The target was a KTSC domain-containing protein.

Target sequence: MIFKTTLALFSVFIISCGPMQNQPAGNENNSSEMEAKKMIAEGYLAGKIIYSNLKDDCEYTIQLESGERGIYYVDPVNLKEKFKQENQAVWVKYNGLRQMNRCNKAIPVEVTSIVNRTE

Starting minibinder: SEEENEAFREFLRGVLEEIKEIMVYLLENGLYDELERFIQMIDGQIGQTVSQAENNPAVSLKAFTRLIEFKNDYERLAEEIRALA

Here is the predicted structure of the unmutated complex.
């Protein structure tokens, strides 16, 4: 009984937010946000390239955010030169690697897909 | 707002816990057909919600991100539960 009510509220909550918000064509913020939603739905993570010249740090890491972890960093061992630009926004997919960390702040990952992200 | 997004994330976490409690109840009582039907119902509801939220400008990008994280967490939970059945 209580469970059915909770699930019904979940469905109604999402549906109730939706049907009336038809915005005019040409709103660039809405178009950009819709494109971002497609990237997220396809499994991309929004990230930013971070540069460091500190000893015992990785020169380039990717800053990410999740609801569970908050802000965290990964070390992209195969990052292509074109993405080695400080503060570059990216959409990224990666797999964790079973190897020793190359720096203390970030776990090593293999990038499987990476593209520029428009902010 | 950040407060609204945190409240939404906490709401989704609560929904996931309720789903887990039901899956565990069905699993522990050997109600495997009922468990499979429940999982299929939840799969469908999440899919419909994601589709509607993707196309809805009133749903912010940040809220949509939390919804996708929830979907992924549910899928991992359902996989684990099915492996025990």
């Amino acid at each position: 009984m209580i469970f059915k009510t909770t699930l019904a509220l979940f469905s109604v909550f999402i549906i109730s937010c939706g049907p009336m918000q038809n915005q005019p064509a040409g709103n660039e913020n809405n178009s950009s946000e819709m494109e971002a939603k497609k990237m997220i739905a396809e499994g991309y993570l929004a990230g930013k390239i971070i540069y460091s010249n500190l000893k015992d740090d990785c020169e380039y890491t990717i800053q990410l955010e999740s609801g569970e972890r908050g802000i965290y960093y990964v070390d992209p061992v195969n990052l292509k030169e074109k993405f080695k630009q400080e503060n570059q926004a990216v959409w990224v997919k990666y797999n964790g690697l079973r190897q020793m960390n190359r720096c203390n702040k970030a776990i090593p990952v293999e990038v499987t897909s990476i593209v520029n992200r428009t902010e | 707002s950040e407060e609204e997004n945190e409240a939404f994330r906490e709401f989704l976490r609560g929904v996931l816990e309720e789903i887990k409690e039901i899956m565990v109840y069905l699993l522990e009582n050997g109600l495997y057909d009922e468990l499979e039907r429940f999982i299929q119902m939840i799969d469908g509801q999440i899919g419909q919600t994601v589709s509607q939220a993707e196309n809805n400008p009133a749903v912010s990008l940040k809220a949509f991100t939390r919804l996708i994280e929830f979907k992924n967490d549910y899928e991992r939970l359902a996989e684990e539960i099915r492996a025990l059945a």

No experiments stand behind these structures or binding outcomes; all are computed predictions.

## Mutant 1: Gln52 to Lys

Our model suggested that replacing binder Gln52 with Lys did not affect recognition of the target. Gln52, in helix 2, had only grazed target Ile15, and the lysine found no lasting partner. The binder shifted, bringing its Ile22 against target Ile2 and its Thr49 against target Phe13, without net benefit. The starting design remained the current lead.

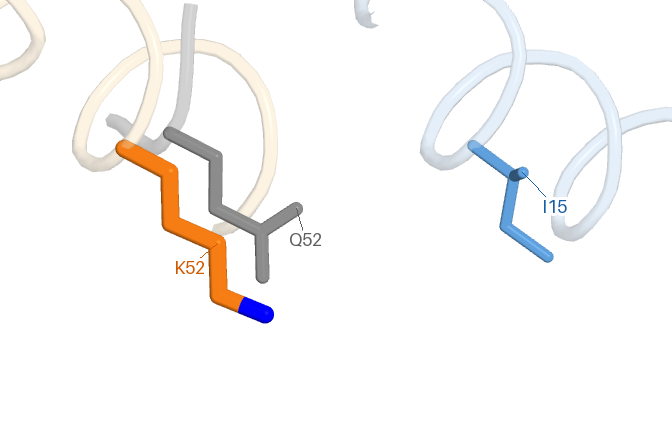
Binder Gln52 to Lys beside target Ile15, with the old side chain in gray, the new one in orange and the target residue in blue. Throughout, dashed lines are the polar contacts of just the one model drawn; some don't hold up in repeat predictions, and the text doesn't count them.

## Mutant 2: Ile22 to Thr and Glu54 to Asn

Following replacement of binder Ile22 with Thr and Glu54 with Asn, predicted binding was greatly reduced. Ile22, in helix 1, had rested against target Phe3, while Glu54, in helix 2, had brushed target Met34, Lys37, Lys38 and Ala41. The mutant could not be placed reliably on the target. Losing either a hydrophobic contact or a negative charge near two lysines could have been responsible, and neither replacement was kept.

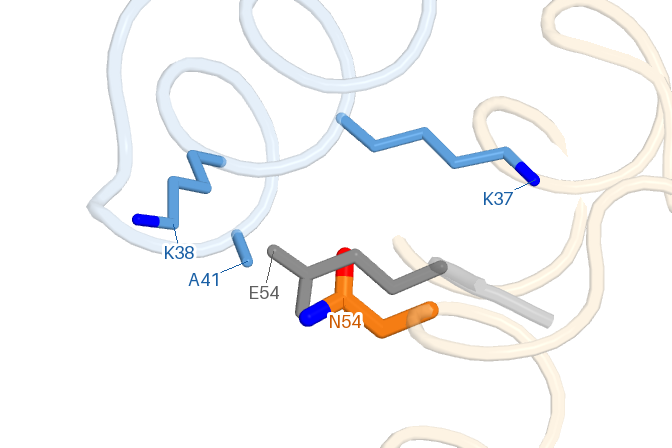
Binder Glu54 to Asn, with target Lys37, Lys38 and Ala41.

## Mutant 3: Arg13 to Lys

With Arg13 to Lys, the binder was predicted to bind more tightly than the current lead. Neither side chain at this helix 1 position made a persistent target contact. The only new feature was the approach of binder Glu69 to the like-charged target Glu65, so the contacts did not explain the gain. This mutant became the current lead.

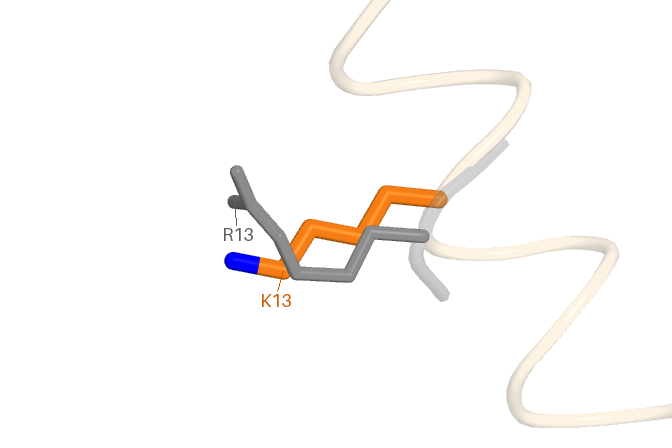
Binder Arg13 to Lys, with no target residue near enough to be drawn.

## Mutant 4: Asn55 to Phe

For the binder's Asn55 to Phe mutant, binding was expected to be weaker than the current lead's. The ring turned a marginal contact between helix 2 and target Met34 into hydrophobic packing. However, the binder moved: its Arg66 lost target Glu65 and Gly67, and its Ile68 left target Ala41. These losses, which included a salt bridge, probably outweighed the local gain, and Asn55 was retained.

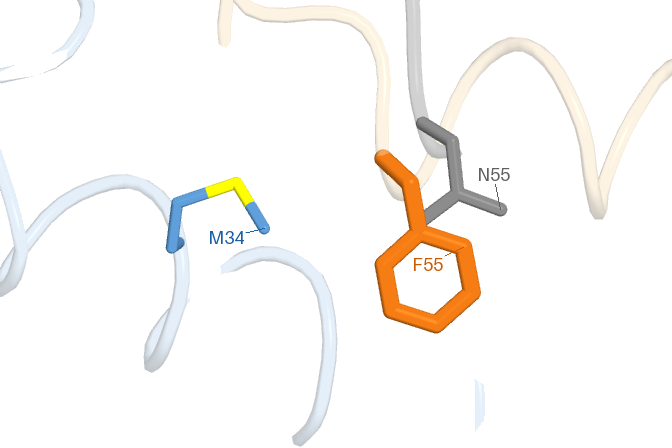
Binder Asn55 to Phe, with target Met34.

## Mutant 5: Leu61 to Tyr

The binder's Leu61 to Tyr mutant was predicted to bind about as strongly as the current lead. Leu61, in helix 3, lay against target Glu33, Ala36, Lys37 and Ile40, with a backbone hydrogen bond to Glu33. Tyrosine preserved all but the Lys37 packing, suggesting that another large, mostly nonpolar side chain could serve here. Elsewhere, binder Glu54 gained a backbone hydrogen bond to target Lys37, while binder Ile68 lost target Ala41. The replacement was not carried forward.

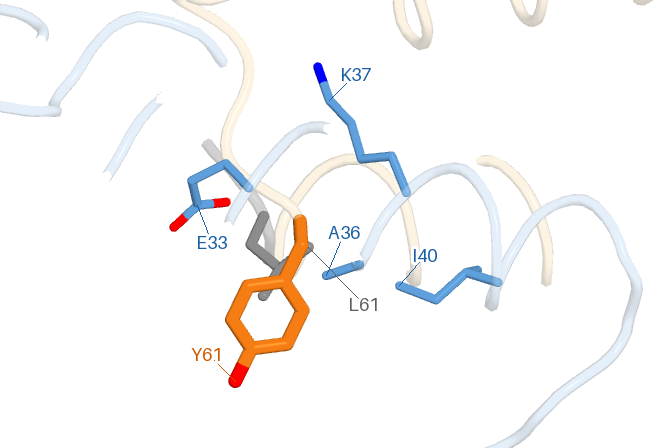
Binder Leu61 to Tyr, with target Glu33, Ala36, Lys37 and Ile40.

## Mutant 6: Gln45 to Arg and Glu69 to Leu

For binder Gln45 to Arg with Glu69 to Leu, the prediction was worse binding. In helix 2, Gln45 had only skimmed target Leu7 and Ser11, whereas arginine lay against target Phe10 and hydrogen-bonded to Ser11. In helix 3, leucine gave up Glu69's packing with target Ser66 and its hydrogen bond to the target Gly67 backbone. Binder Arg9 also lost Gly67, and binder Arg66 lost its salt bridge to target Glu65. Disruption of this polar patch may have dominated, although the replacements were not tested separately. Both were discarded.

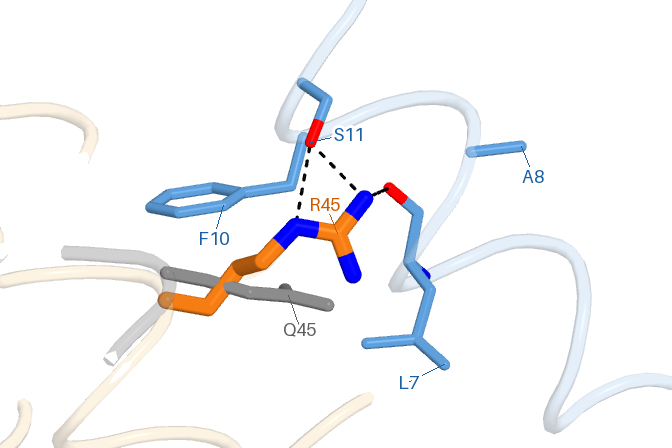
Binder Gln45 to Arg, with target Leu7, Ala8, Phe10 and Ser11.

## Mutant 7: Met41 to Trp and Asn56 to Tyr

Our model suggested that binder Met41 to Trp with Asn56 to Tyr hindered recognition of the target. Tryptophan, in helix 2, settled against target Leu7, which methionine had scarcely reached. In the loop, tyrosine kept Asn56's backbone hydrogen bond to target Lys37. The binder shifted, perhaps to accommodate the added bulk, but the contacts gave no clear cause for the decline. The current lead was unchanged.

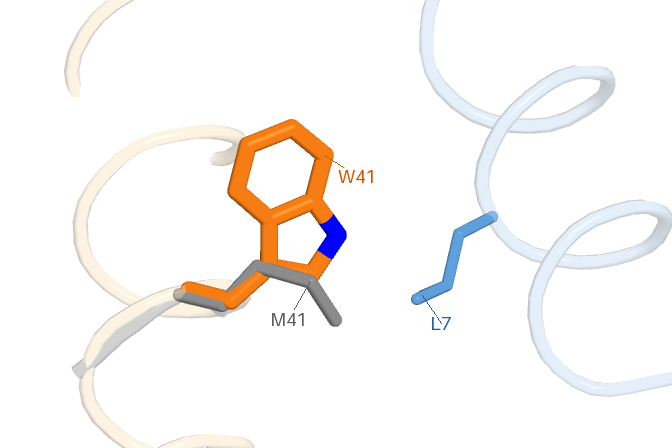
Binder Met41 to Trp, with target Leu7.

## Mutant 8: Thr49 to Phe

Following replacement of binder Thr49 with Phe, computed binding was essentially unaltered. Threonine, in helix 2, sat against target Ile14, and phenylalanine kept that contact while also reaching target Phe10. An aromatic ring was chemically compatible with this hydrophobic helix face, but the extra packing brought no evident advantage and was not adopted.

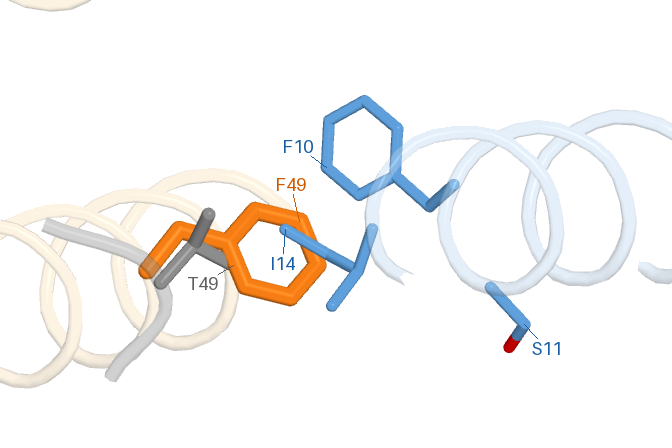
Binder Thr49 to Phe, with target Phe10, Ser11 and Ile14.

## Mutant 9: Glu54 to Trp

With Glu54 to Trp, the binder was predicted to bind far more loosely than the current lead. Glu54 had lain against target Lys38, and the mutant yielded no dependable model of the complex. A bulky, neutral indole probably suited this lysine-bearing surface much less well than a carboxylate did. Glu54 was retained.

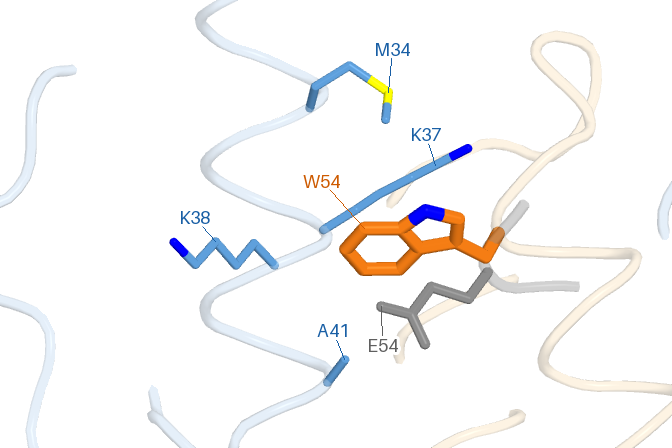
Binder Glu54 to Trp, with target Met34, Lys37, Lys38 and Ala41.

## Mutant 10: Arg66 to Ile

For the binder's Arg66 to Ile mutant, binding was expected to be weaker than the current lead's. Arg66, in helix 3, formed a salt bridge with target Glu65 and rested on target Gly67. Isoleucine held neither contact, presumably for lack of both charge and reach. The binder also moved, separating its Arg9 from target Gly67 and its Ile68 from target Ala41. The replacement was dropped.

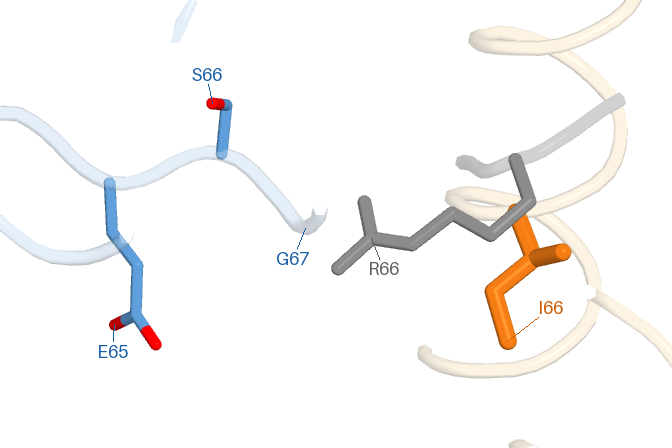
Binder Arg66 to Ile, with target Glu65, Ser66 and Gly67.

## Mutant 11: Ile68 to Val

The binder's Ile68 to Val mutant was predicted to bind more strongly. Isoleucine, in helix 3, had contacted target Ile40 and Ala41, whereas valine contacted only Ile40. The smaller β-branched side chain may have fitted more comfortably against the target helix, though no new contact accounted for the gain. This mutant, carrying Lys13 and Val68, became the current lead.

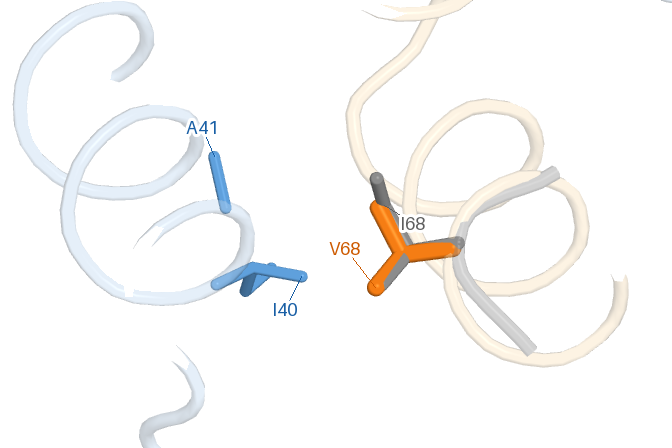
Binder Ile68 to Val, with target Ile40 and Ala41.

## Mutant 12: Gln52 to Lys

For binder Gln52 to Lys on this new background, the prediction was no appreciable change in binding. Neither glutamine nor lysine engaged the target consistently, so the added charge apparently had nothing to pair with. The current lead stood.

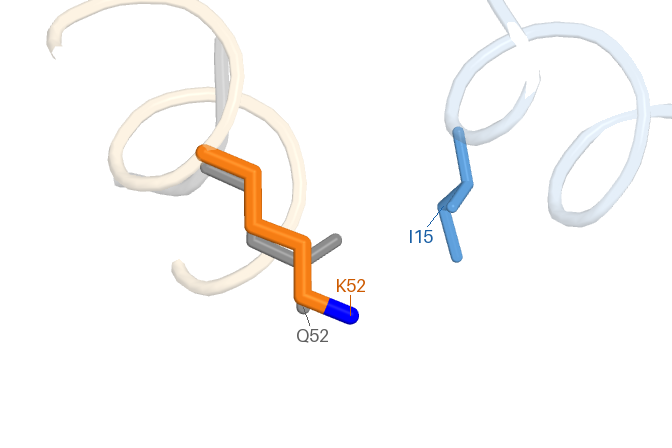
Binder Gln52 to Lys, with target Ile15.

## Mutant 13: Glu18 to Phe

Our model suggested that binder Glu18 to Phe had little effect on recognition of the target. The binder's placement changed, but neither side chain at this helix 1 position formed a stable target contact. The added hydrophobic surface therefore seemed to go unused, and Glu18 was kept.

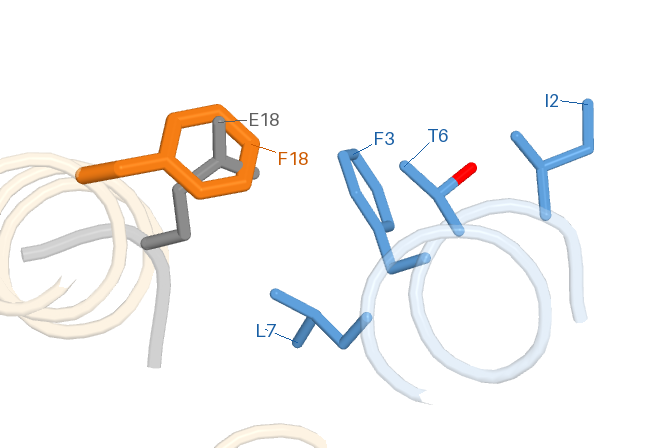
Binder Glu18 to Phe, with target Ile2, Phe3, Thr6 and Leu7.

## Mutant 14: Leu61 to Lys

Following replacement of binder Leu61 with Lys, predicted binding was sharply reduced. Leucine had nestled among target Glu33, Ala36, Lys37 and Ile40, and with lysine no reliable bound arrangement emerged. Because tyrosine had been tolerated, size was an unlikely cause. More plausibly, a positive charge was costly to bury beside target Ile40 and Lys37, even with Glu33 nearby. Leu61 was retained.

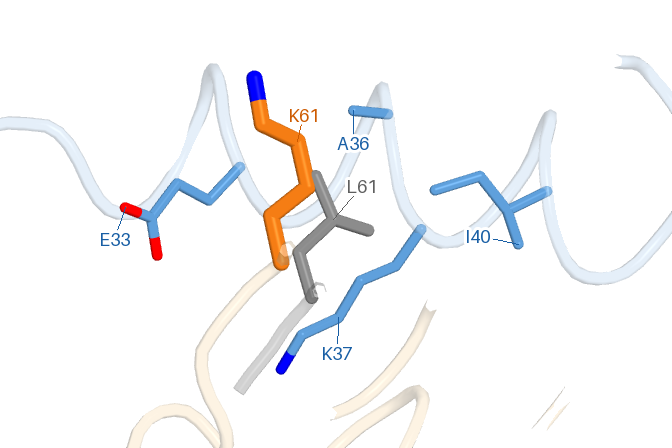
Binder Leu61 to Lys, with target Glu33, Ala36, Lys37 and Ile40.

## Mutant 15: Arg66 to Asn

With Arg66 to Asn, the binder was modelled as binding more loosely than the current lead. The salt bridge to target Glu65 and the packing against target Gly67 both disappeared, and the binder shifted. Polar asparagine, like nonpolar isoleucine, failed to stand in for arginine, which again pointed to a need for length and positive charge. Arg66 stayed.

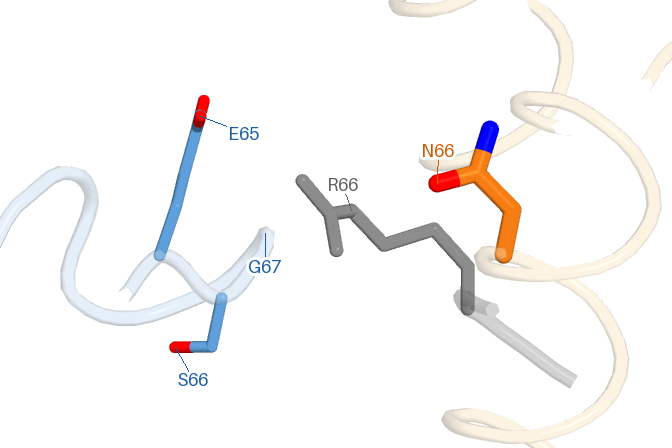
Binder Arg66 to Asn, with target Glu65, Ser66 and Gly67.

## Mutant 16: Gln45 to Leu and Lys62 to Leu

For the mutant combining binder Gln45 to Leu and Lys62 to Leu, binding was expected to be stronger than the current lead's. Gln45 had made only glancing contact with target Ser11, whereas leucine packed against target Phe10. Binder Thr49 also gained contact with target Phe13. Binder position 62, in helix 3, had no lasting target contact before or after. Better hydrophobic matching at position 45 was a plausible explanation, but a contribution from Leu62 could not be excluded. Both replacements entered the current lead.

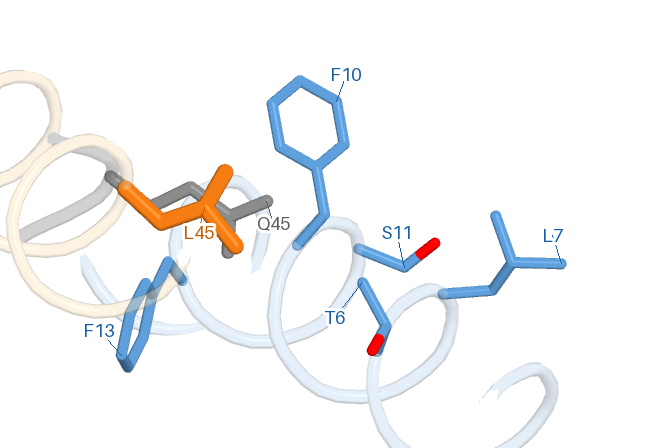
Binder Gln45 to Leu, with target Thr6, Leu7, Phe10, Ser11 and Phe13.

## Mutant 17: Glu54 to Arg

The binder's Glu54 to Arg mutant was predicted to bind less strongly. Glutamate had lightly touched target Lys37, Lys38 and Ala41. Arginine lay against Lys38, but the binder shifted and its Thr49 lost target Phe13. Reversing the charge beside two lysines was probably unfavorable, consistent with the decline in every mutant that removed this carboxylate. The replacement was not kept.

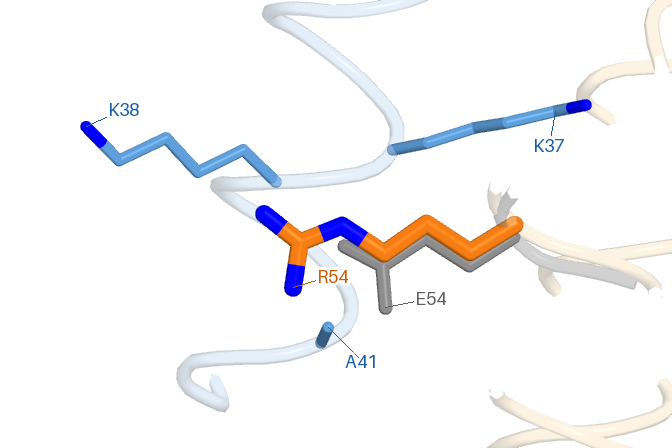
Binder Glu54 to Arg, with target Lys37, Lys38 and Ala41.

## Mutant 18: Gln52 to Lys

For binder Gln52 to Lys, now alongside Leu45 and Leu62, the prediction was again little or no change in binding. Both side chains merely grazed target Ile14, as befitted a position at the rim of the interface. The current lead was retained.

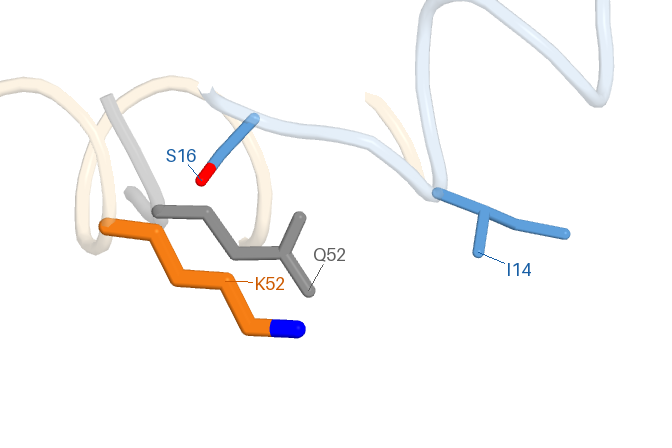
Binder Gln52 to Lys, with target Ile14 and Ser16.

## Final design and target preferences

The best design was mutant 16, which carried Arg13 to Lys, Gln45 to Leu, Lys62 to Leu and Ile68 to Val. It was predicted to bind far better than the starting design, and its interface was modelled with confidence.

Final sequence: SEEENEAFREFLKGVLEEIKEIMVYLLENGLYDELERFIQMIDGLIGQTVSQAENNPAVSLLAFTRLVEFKNDYERLAEEIRALA

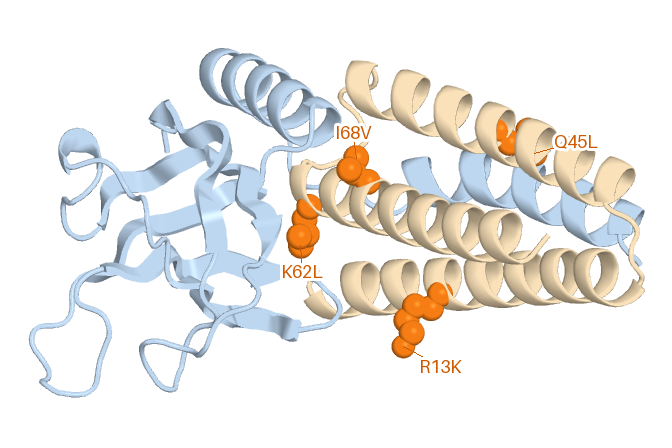
The whole final complex, with the target in pale blue, the binder in pale orange and side chains that differ from the start as orange spheres.

The predictions favored a binder that engaged three parts of the target. Along the target's hydrophobic N-terminal helix, they favored mostly nonpolar side chains. Binder Ile22 and Phe38 met target Ile2, binder Val15 and Phe11 met target Leu9 and Val12, respectively, and binder Leu12, Thr49 and Phe70 gathered around target Phe13. Binder Leu45 covered target Phe10, although its benefit was seen only together with Leu62.

On the target helix spanning Glu33 to Ala41, the predictions favored a large uncharged residue, Leu or Tyr, at binder position 61, valine over isoleucine at 68, and glutamate at 54 near the target lysines. Binder Phe64 added packing, and binder Ala53, Asn56 and Val59 formed backbone hydrogen bonds with target Lys37.

At target Glu65 to Gly67, they favored polar partners: binder Arg66 for its salt bridge and, less certainly, binder Glu69, which joined binder Arg9 in hydrogen-bonding to the Gly67 backbone.

Lysine was preferred to arginine at binder position 13 for no evident reason, while Lys52, Phe49 and Phe18 in the binder offered no advantage. The binder changes to avoid, by these predictions, were lysine at 61, loss of Glu54 or Arg66, and bulky aromatics at 55, or at 41 and 56 together, which gained local packing but displaced the binder.